The target is PTS sugar transporter subunit IIA from Thiofilum, possibly a single domain of it.

Target sequence: MDLVTLLSPDRMALHQEVSSTKRAFEILAELLAKDQPYLTTEMIFEAFINREKLGCTALGNGVAVPHVALASAEPCAALLCSSEGLKMGAPDKKPVYLFLALIVPLQEAKNTSYCAMMTEVALTFMHNDLSEQISRCTTPEEAMVYLESLLNRPLAA

Starting binder: DDDVDEDDEDLSEEDRIMIRRLRRFLRDYFKGIGDDEESEKIINKIIAKFVRARRKEVLRRLLQ

Predicted structure:
């Protein structure tokens, strides 16, 4: 399973002014809830809040990957780019500008495909200056094209 | 303890940072789904695979 299959321009929010982690999680939960038949924005938001209590999901280089595993979830991703930097305790001590939120079904979360996807996300998002590149996108469609190229997905063979 | 194996001292500082961050991220992922002995085994296999790939890359550059 690939990150590209979980992304959609309809679940991307660019050029936001977000000054708190709670606000970031509200926006991300709203984006994810669009495609969740059994989960509400409030359920997803609370899951992100509770997950963050276990440890910060910031990767470094201006990126965080909030992620939750829930029993009734359909696998899905949302993207948020903020003009303001959030201090989240990242390992490189840099502010976070870009949030890639992931929701996965709990009963499959240890499967090889999900673990491989999470590993690819971490390695890709740590080293590609992604927050800067996404901040230059004017539309979700541009961000989607860039993300597809970064993950080495052909747009059309 | 989430530190890189000391036997990996031939890796670059950049690689060691990446390994620490990857291990932290995977541990955080498993905290949300039920951290147990199986989870740590999966993480260690992923990290070992990454370290082996990096060592092969270092060797390949030295042989060029």
């Amino acid at each position: 399973m690939d990150l590209v299959t979980l992304l959609s321009p309809d679940r991307m929010a660019l050029h936001q002014e977000v000054s708190s982690t709670k606000r970031a999680f509200e926006i991300l939960a709203e984006l994810l809830a669009k495609d969740q038949p059994y989960l509400t924005t409030e359920m997803i938001f609370e899951a992100f809040i509770n997950r963050e209590k276990l440890g910060c999901t910031a990767l470094g280089n201006g990126v965080a990957v909030p992620h939750v595993a829930l029993a009734s979830a359909e696998p899905c991703a949302a993207l948020l780019c903020s003009s303001e930097g959030l201090k989240m305790g990242a390992p490189d001590k840099k502010p976070v500008y870009l949030f890639l939120a992931l929701i996965v079904p709990l009963q499959e979360a240890k499967n090889t495909s999900y673990c491989a996807m999470m590993t690819e996300v971490a390695l890709t998002f740590m080293h590609n200056d992604l927050s800067e590149q996404i901040s230059r996108c004017t539309t979700p469609e541009e961000a989607m094209v860039y993300l597809e190229s970064l993950l080495n997905r052909p747009l059309a063979a | 303890d989430d530190d890189v194996d000391e036997d990996d001292e031939d890796l670059s500082e950049e690689d060691r940072i990446m390994i620490r961050r990857l291990r932290r991220f995977l541990r955080d992922y498993f905290k949300g789904i039920g951290d147990d002995e199986e989870s740590e085994k999966i993480i260690n296999k992923i990290i070992a695979k990454f370290v082996r790939a990096r060592r092969k890359e270092v060797l390949r550059r030295l042989l060029q």

Every structure and binding effect here comes from computation, not experiment.

Round 1. The template, meaning the best binder so far, is the starting design. In its second helix, F25 rests on the target's L59, V65, H67, M118 and A122, and M18 on target H127, while R24 and L26 make only glancing contact. Following M18D+R24S+F25G+L26V, how does the binder compare with the template?

Prediction: It binds far worse, with no reliable placement on the target. Removing the F25 ring from its largely hydrophobic patch is a plausible cause, though the substitutions cannot be separated.

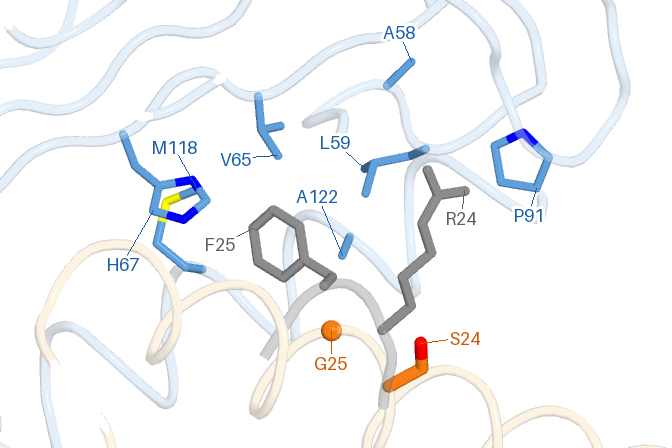
F25G and R24S near target L59, V65, H67 and M118, with old side chains gray, new ones orange and target residues blue. The close-ups each come from a single predicted structure, whose polar contacts are dashed; the text follows the consensus of the predictions, so the two can differ.

Round 2. Binder Y29 lies against target H67, A109 and M118 and hydrogen-bonds to the A109 backbone. What does Y29F do to affinity?

Prediction: It lowers it sharply. The ring still meets H67 and M118, but both the bond and the packing with A109 disappear. The tyrosine hydroxyl probably anchors this part of the helix.

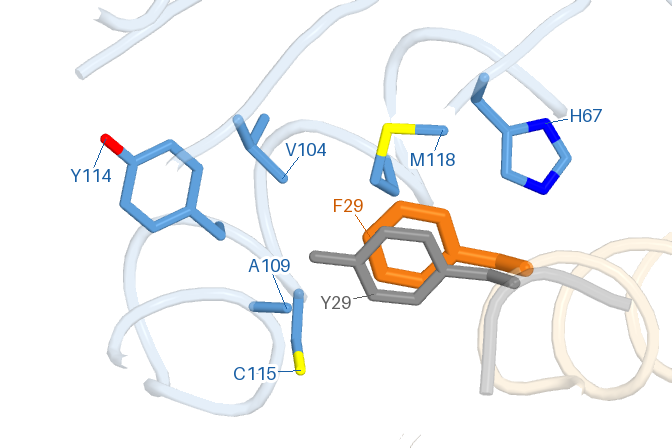
Y29F with target H67, A109 and M118.

Round 3. Binder F50, in the third helix, contacts target L123, while R24, L26 and K31 only graze the target. Does R24K+L26A+K31R+F50P weaken the interaction?

Prediction: Yes, severely, and the binding mode becomes uncertain. Proline removes an aromatic contact and may disrupt the helix, but it is not tested alone.

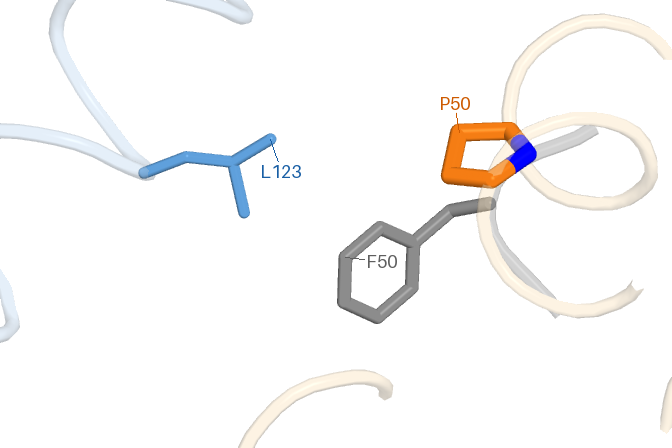
F50P beside target L123, with the variant overlaid on the template's pose.

Round 4. Binder G32, in the second helix, brushes target R51 and L54. Determine whether binding rises after G32Q.

Prediction: No, it stays about flat. Glutamine hydrogen-bonds to the backbone of target H67 and A69 and lies against V68 and A69. Binder D28 loses its bond to target R51, and I33 its contact with target A69, which may offset the gain.

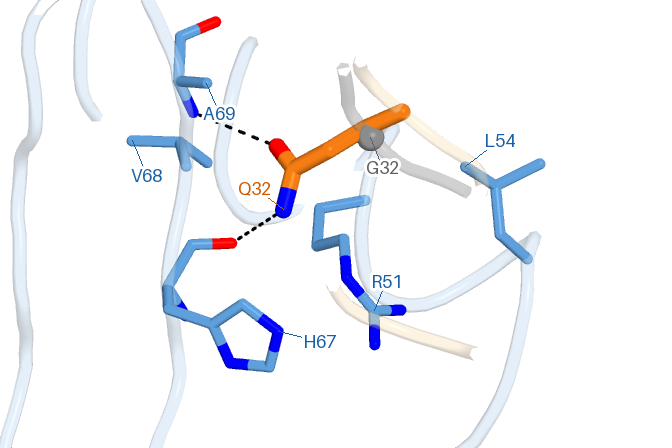
G32Q with target H67, V68 and A69.

Round 5. Binder I33 sits among target A69, L106, A109 and K110. How would you rate I33F as a modification?

Prediction: Harmful, most likely. The ring reaches target H67 and V68 but leaves L106 and K110, and binder Y29 loses its hydrogen bond to target A109. The extra bulk seems to displace that anchor.

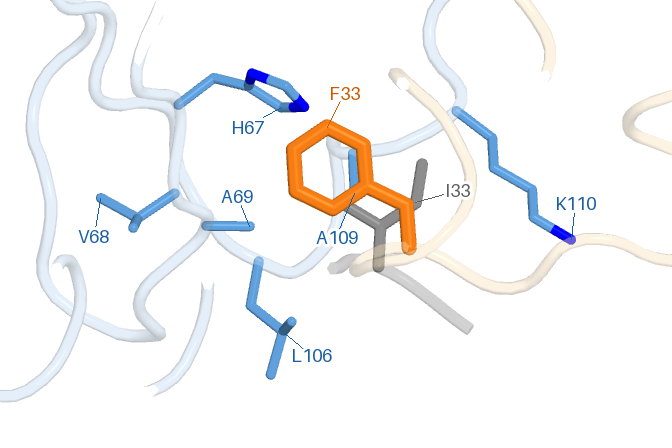
I33F with target H67, V68, A69 and A109.

Round 6. Binder R21 contacts target M126, D28 makes a backbone hydrogen bond to target R51, I33 sits as before, and E38 has no lasting partner. Following R21Y+D28S+I33T+E38S, how does the binder compare with the template?

Prediction: It binds worse. Y21 adds packing on target L59 and A122, and S28 bonds to R51 and H67, but T33 keeps only A109. Lost hydrophobic coverage at position 33 may outweigh those additions.

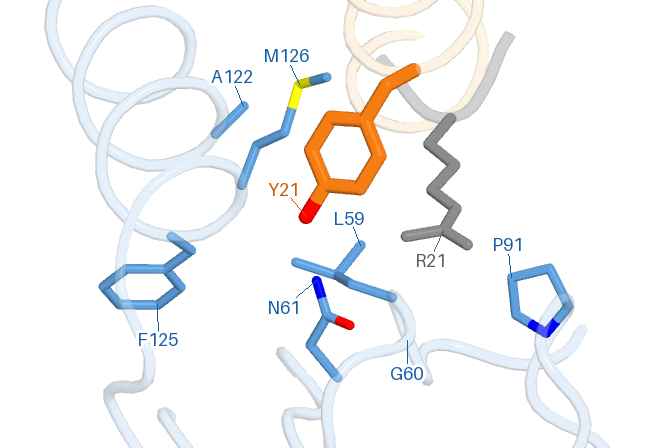
R21Y with target L59, A122 and M126.

Round 7. Binder E14 and M18 lie by target H127, F25 occupies its patch, and F30 contacts target K110 and C115. What does E14I+M18F+F25L+F30Y do to affinity?

Prediction: It lowers it greatly, leaving no dependable bound structure. Leucine may fill the F25 site poorly, though the other substitutions could also be responsible.

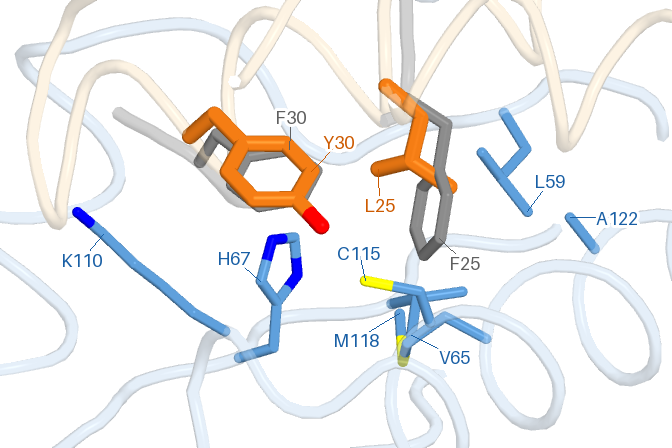
F25L and F30Y with target L59, H67, K110, C115 and M118.

Round 8. Binder G32 has only its faint contacts with target R51 and L54. Does G32W weaken the interaction?

Prediction: Yes. Tryptophan spreads over target R51, L54, H67, V68 and A69, but binder F25 loses target V65, Y29 loses packing on A109, and D28 loses its R51 bond. The large ring probably nudges the helix out of position.

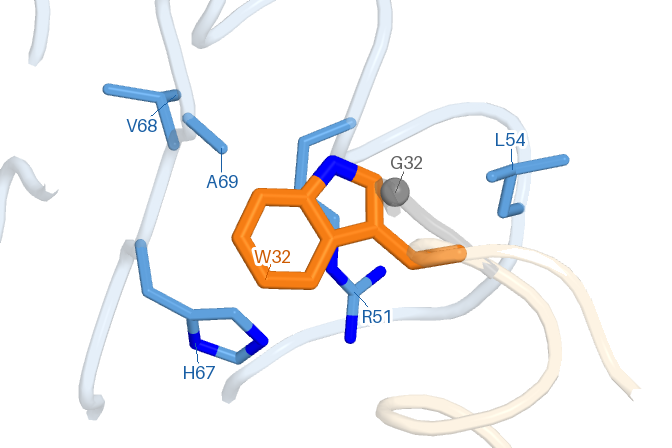
G32W with target R51, L54, H67, V68 and A69.

Round 9. Binder R21, D28, I46 and F50 meet target M126, R51, T119 and L123, respectively. Determine whether binding rises after R21M+D28P+I46V+F50L.

Prediction: No, it falls. M21 and V46 touch more of the target, but P28 lacks the bond to R51, L50 shifts to T119, and binder D36 loses its salt bridge with target K110. Proline may strain the helix, though its share is unknown.

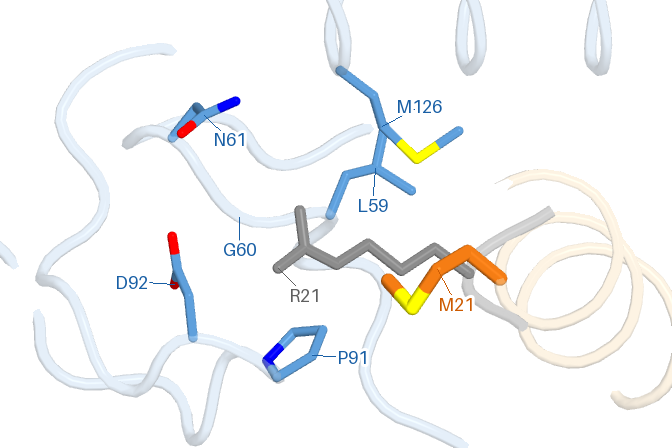
R21M with target L59, P91 and M126.

Round 10. Binder E14, in the second helix, just reaches target H127. How would you rate E14H?

Prediction: Neutral, most likely. Histidine finds no stable partner, and the glutamate apparently contributes little.

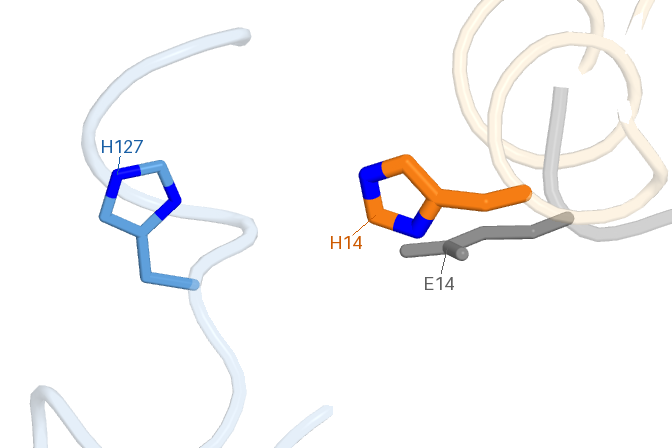
E14H near target H127.

Round 11. The template still has E14 skimming target H127. Following E14Q, how does the binder compare?

Prediction: It binds comparably. Glutamine makes no lasting contact, suggesting that the negative charge is dispensable.

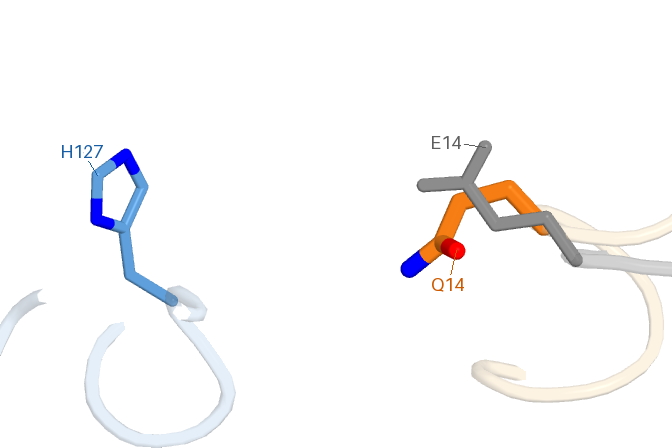
E14Q near target H127.

Round 12. Binder E37, in the third helix, has no regular contact with the target. What does E37D do to affinity?

Prediction: Nothing meaningful. Aspartate keeps the charge and likewise stays clear of the target.

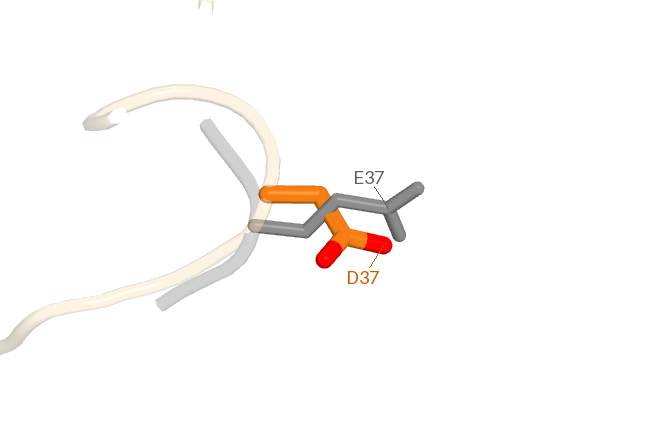
E37D, with no target residue close enough to draw.

Round 13. Binder E14 again offers only a light touch on target H127. Does E14V weaken the interaction?

Prediction: No, it is essentially unaffected. Valine also goes unpartnered, so this peripheral position seems tolerant of varied chemistry.

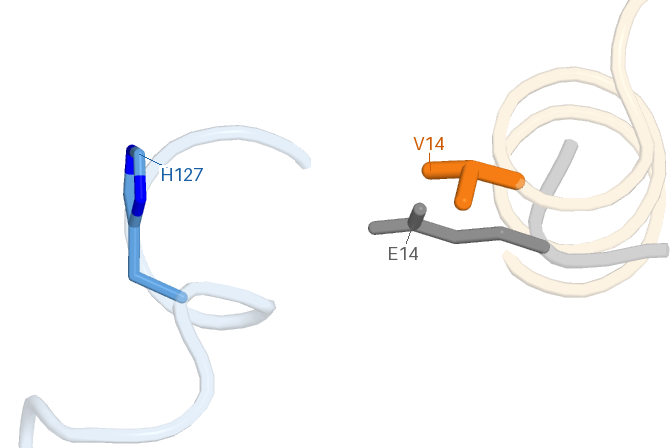
E14V near target H127.

Round 14. Binder D28, in the second helix, is linked to target R51 by a backbone hydrogen bond. Determine whether binding rises after D28G.

Prediction: Yes, it rises, and this design becomes the template. The R51 bond survives, and binder R21 gains a hydrogen bond to the backbone of target L59. Dropping the side chain may let the helix settle more snugly.

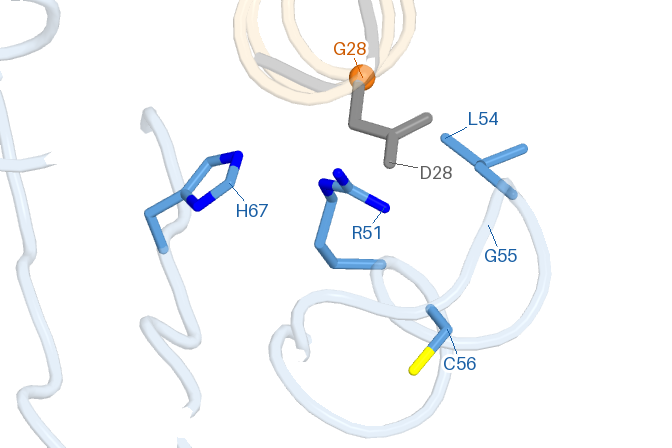
D28G with target R51, L54, G55 and C56.

Round 15. In the template, now carrying G28, binder G32 grazes target L54. How would you rate G32Q here?

Prediction: Neutral, most likely, so it is not kept. Glutamine again bonds to the backbone of target H67 and A69, while the salt bridge with target K110 passes from binder D36 to E38. The contacts do not explain why the added bonds bring no clear benefit.

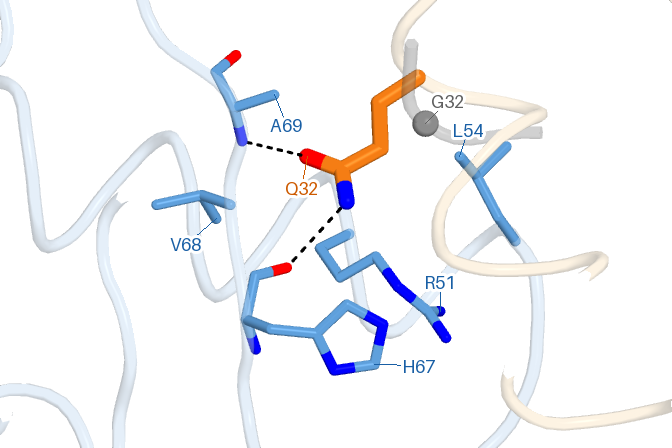
G32Q with target R51, H67, V68 and A69.

Round 16. Binder Y29 still contacts target H67, A109 and M118 and bonds to the A109 backbone. Following Y29Q, how does the binder compare with the template?

Prediction: It binds far worse. Like phenylalanine, glutamine keeps H67 and M118 but loses A109. The site appears to need both tyrosine's reach and its hydroxyl.

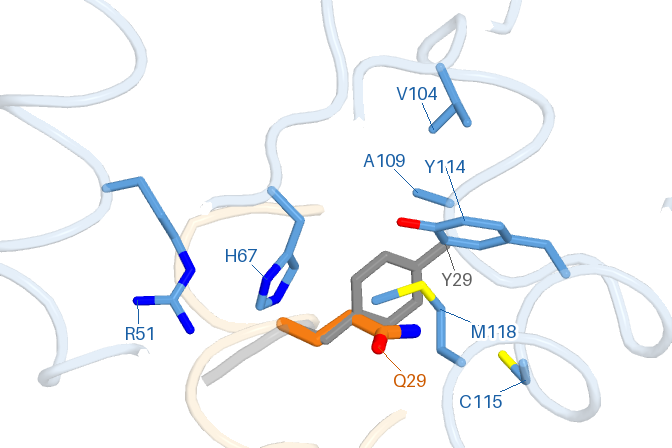
Y29Q with target H67, A109 and M118.

Round 17. Binder F25 holds its patch, F30 contacts target K110 and C115, K31 rests on target L54, and E14 is unpartnered. What does E14L+F25W+F30M+K31L do to affinity?

Prediction: It lowers it. W25 retains the patch and adds hydrogen bonds to target R51, V65 and H67, but M30 loses C115 and L31 scarcely reaches L54. Those losses or tryptophan's bulk could be the cause.

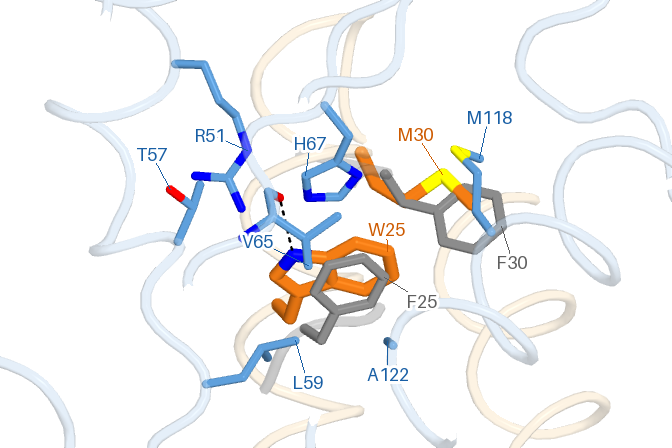
F25W and F30M with target R51, L59, V65, H67 and M118.

Round 18. Binder F30 lies against target K110 and C115, G32 skims target L54, and neither E14 nor N44 has a stable partner. Does E14R+F30L+G32Q+N44D weaken the interaction?

Prediction: No, it tightens, and all four substitutions are kept. Q32 bonds to the backbone of target H67 and A69, L30 makes only light contacts, R14 brushes target N128, and D44 stays unpartnered. Binder Y29 gains target V104, and I42 gains target K110. Since G32Q alone is neutral, the benefit presumably involves the other substitutions, perhaps in combination with it.

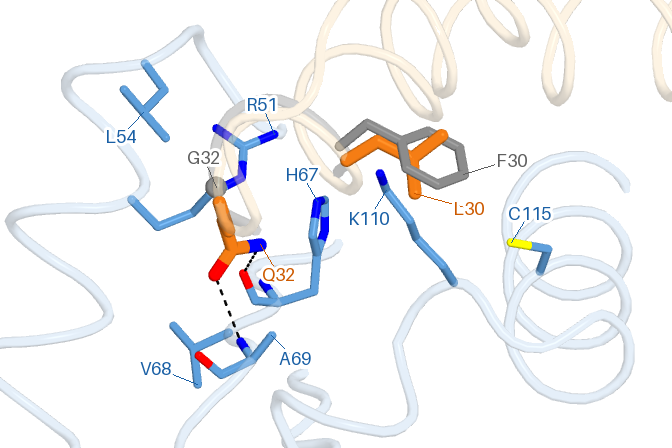
G32Q and F30L with target H67, V68, A69, K110 and C115.

The best design overall carries E14R+D28G+F30L+G32Q+N44D. It has a confidently modelled interface and is predicted to bind far better than the starting binder.

Final binder: DDDVDEDDEDLSERDRIMIRRLRRFLRGYLKQIGDDEESEKIIDKIIAKFVRARRKEVLRRLLQ

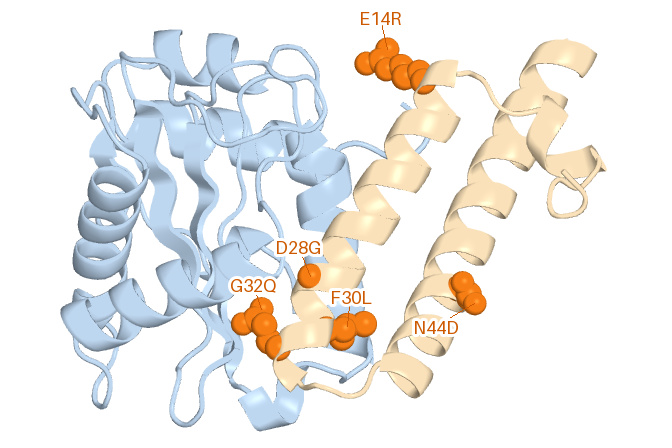
The final complex, with the target pale blue, the binder pale orange and the side chains that differ from the start as orange spheres.

The predictions favor a binder whose second helix carries the interface. Position 29 needs tyrosine, to cover target H67 and M118 and bond to the A109 backbone. Phenylalanine at 25 suits the patch around target L59, V65, M118 and A122, although its replacements are tested only in combinations. Glycine is favored at 28, beside target R51, and isoleucine at 33, against target A109 and K110. Glutamine at 32 can bond to the target's strand backbone but gives no clear gain alone. Hydrophobic binder residues L22, I46 and F50 cover target T119 and L123, while positions 14 and 37 tolerate the single changes tried.

The predictions argue against replacing Y29, putting bulky rings at 32 or 33 and, more tentatively, placing proline in the contacting helices. Extra contacts seem to be a poor trade when they dislodge existing anchors.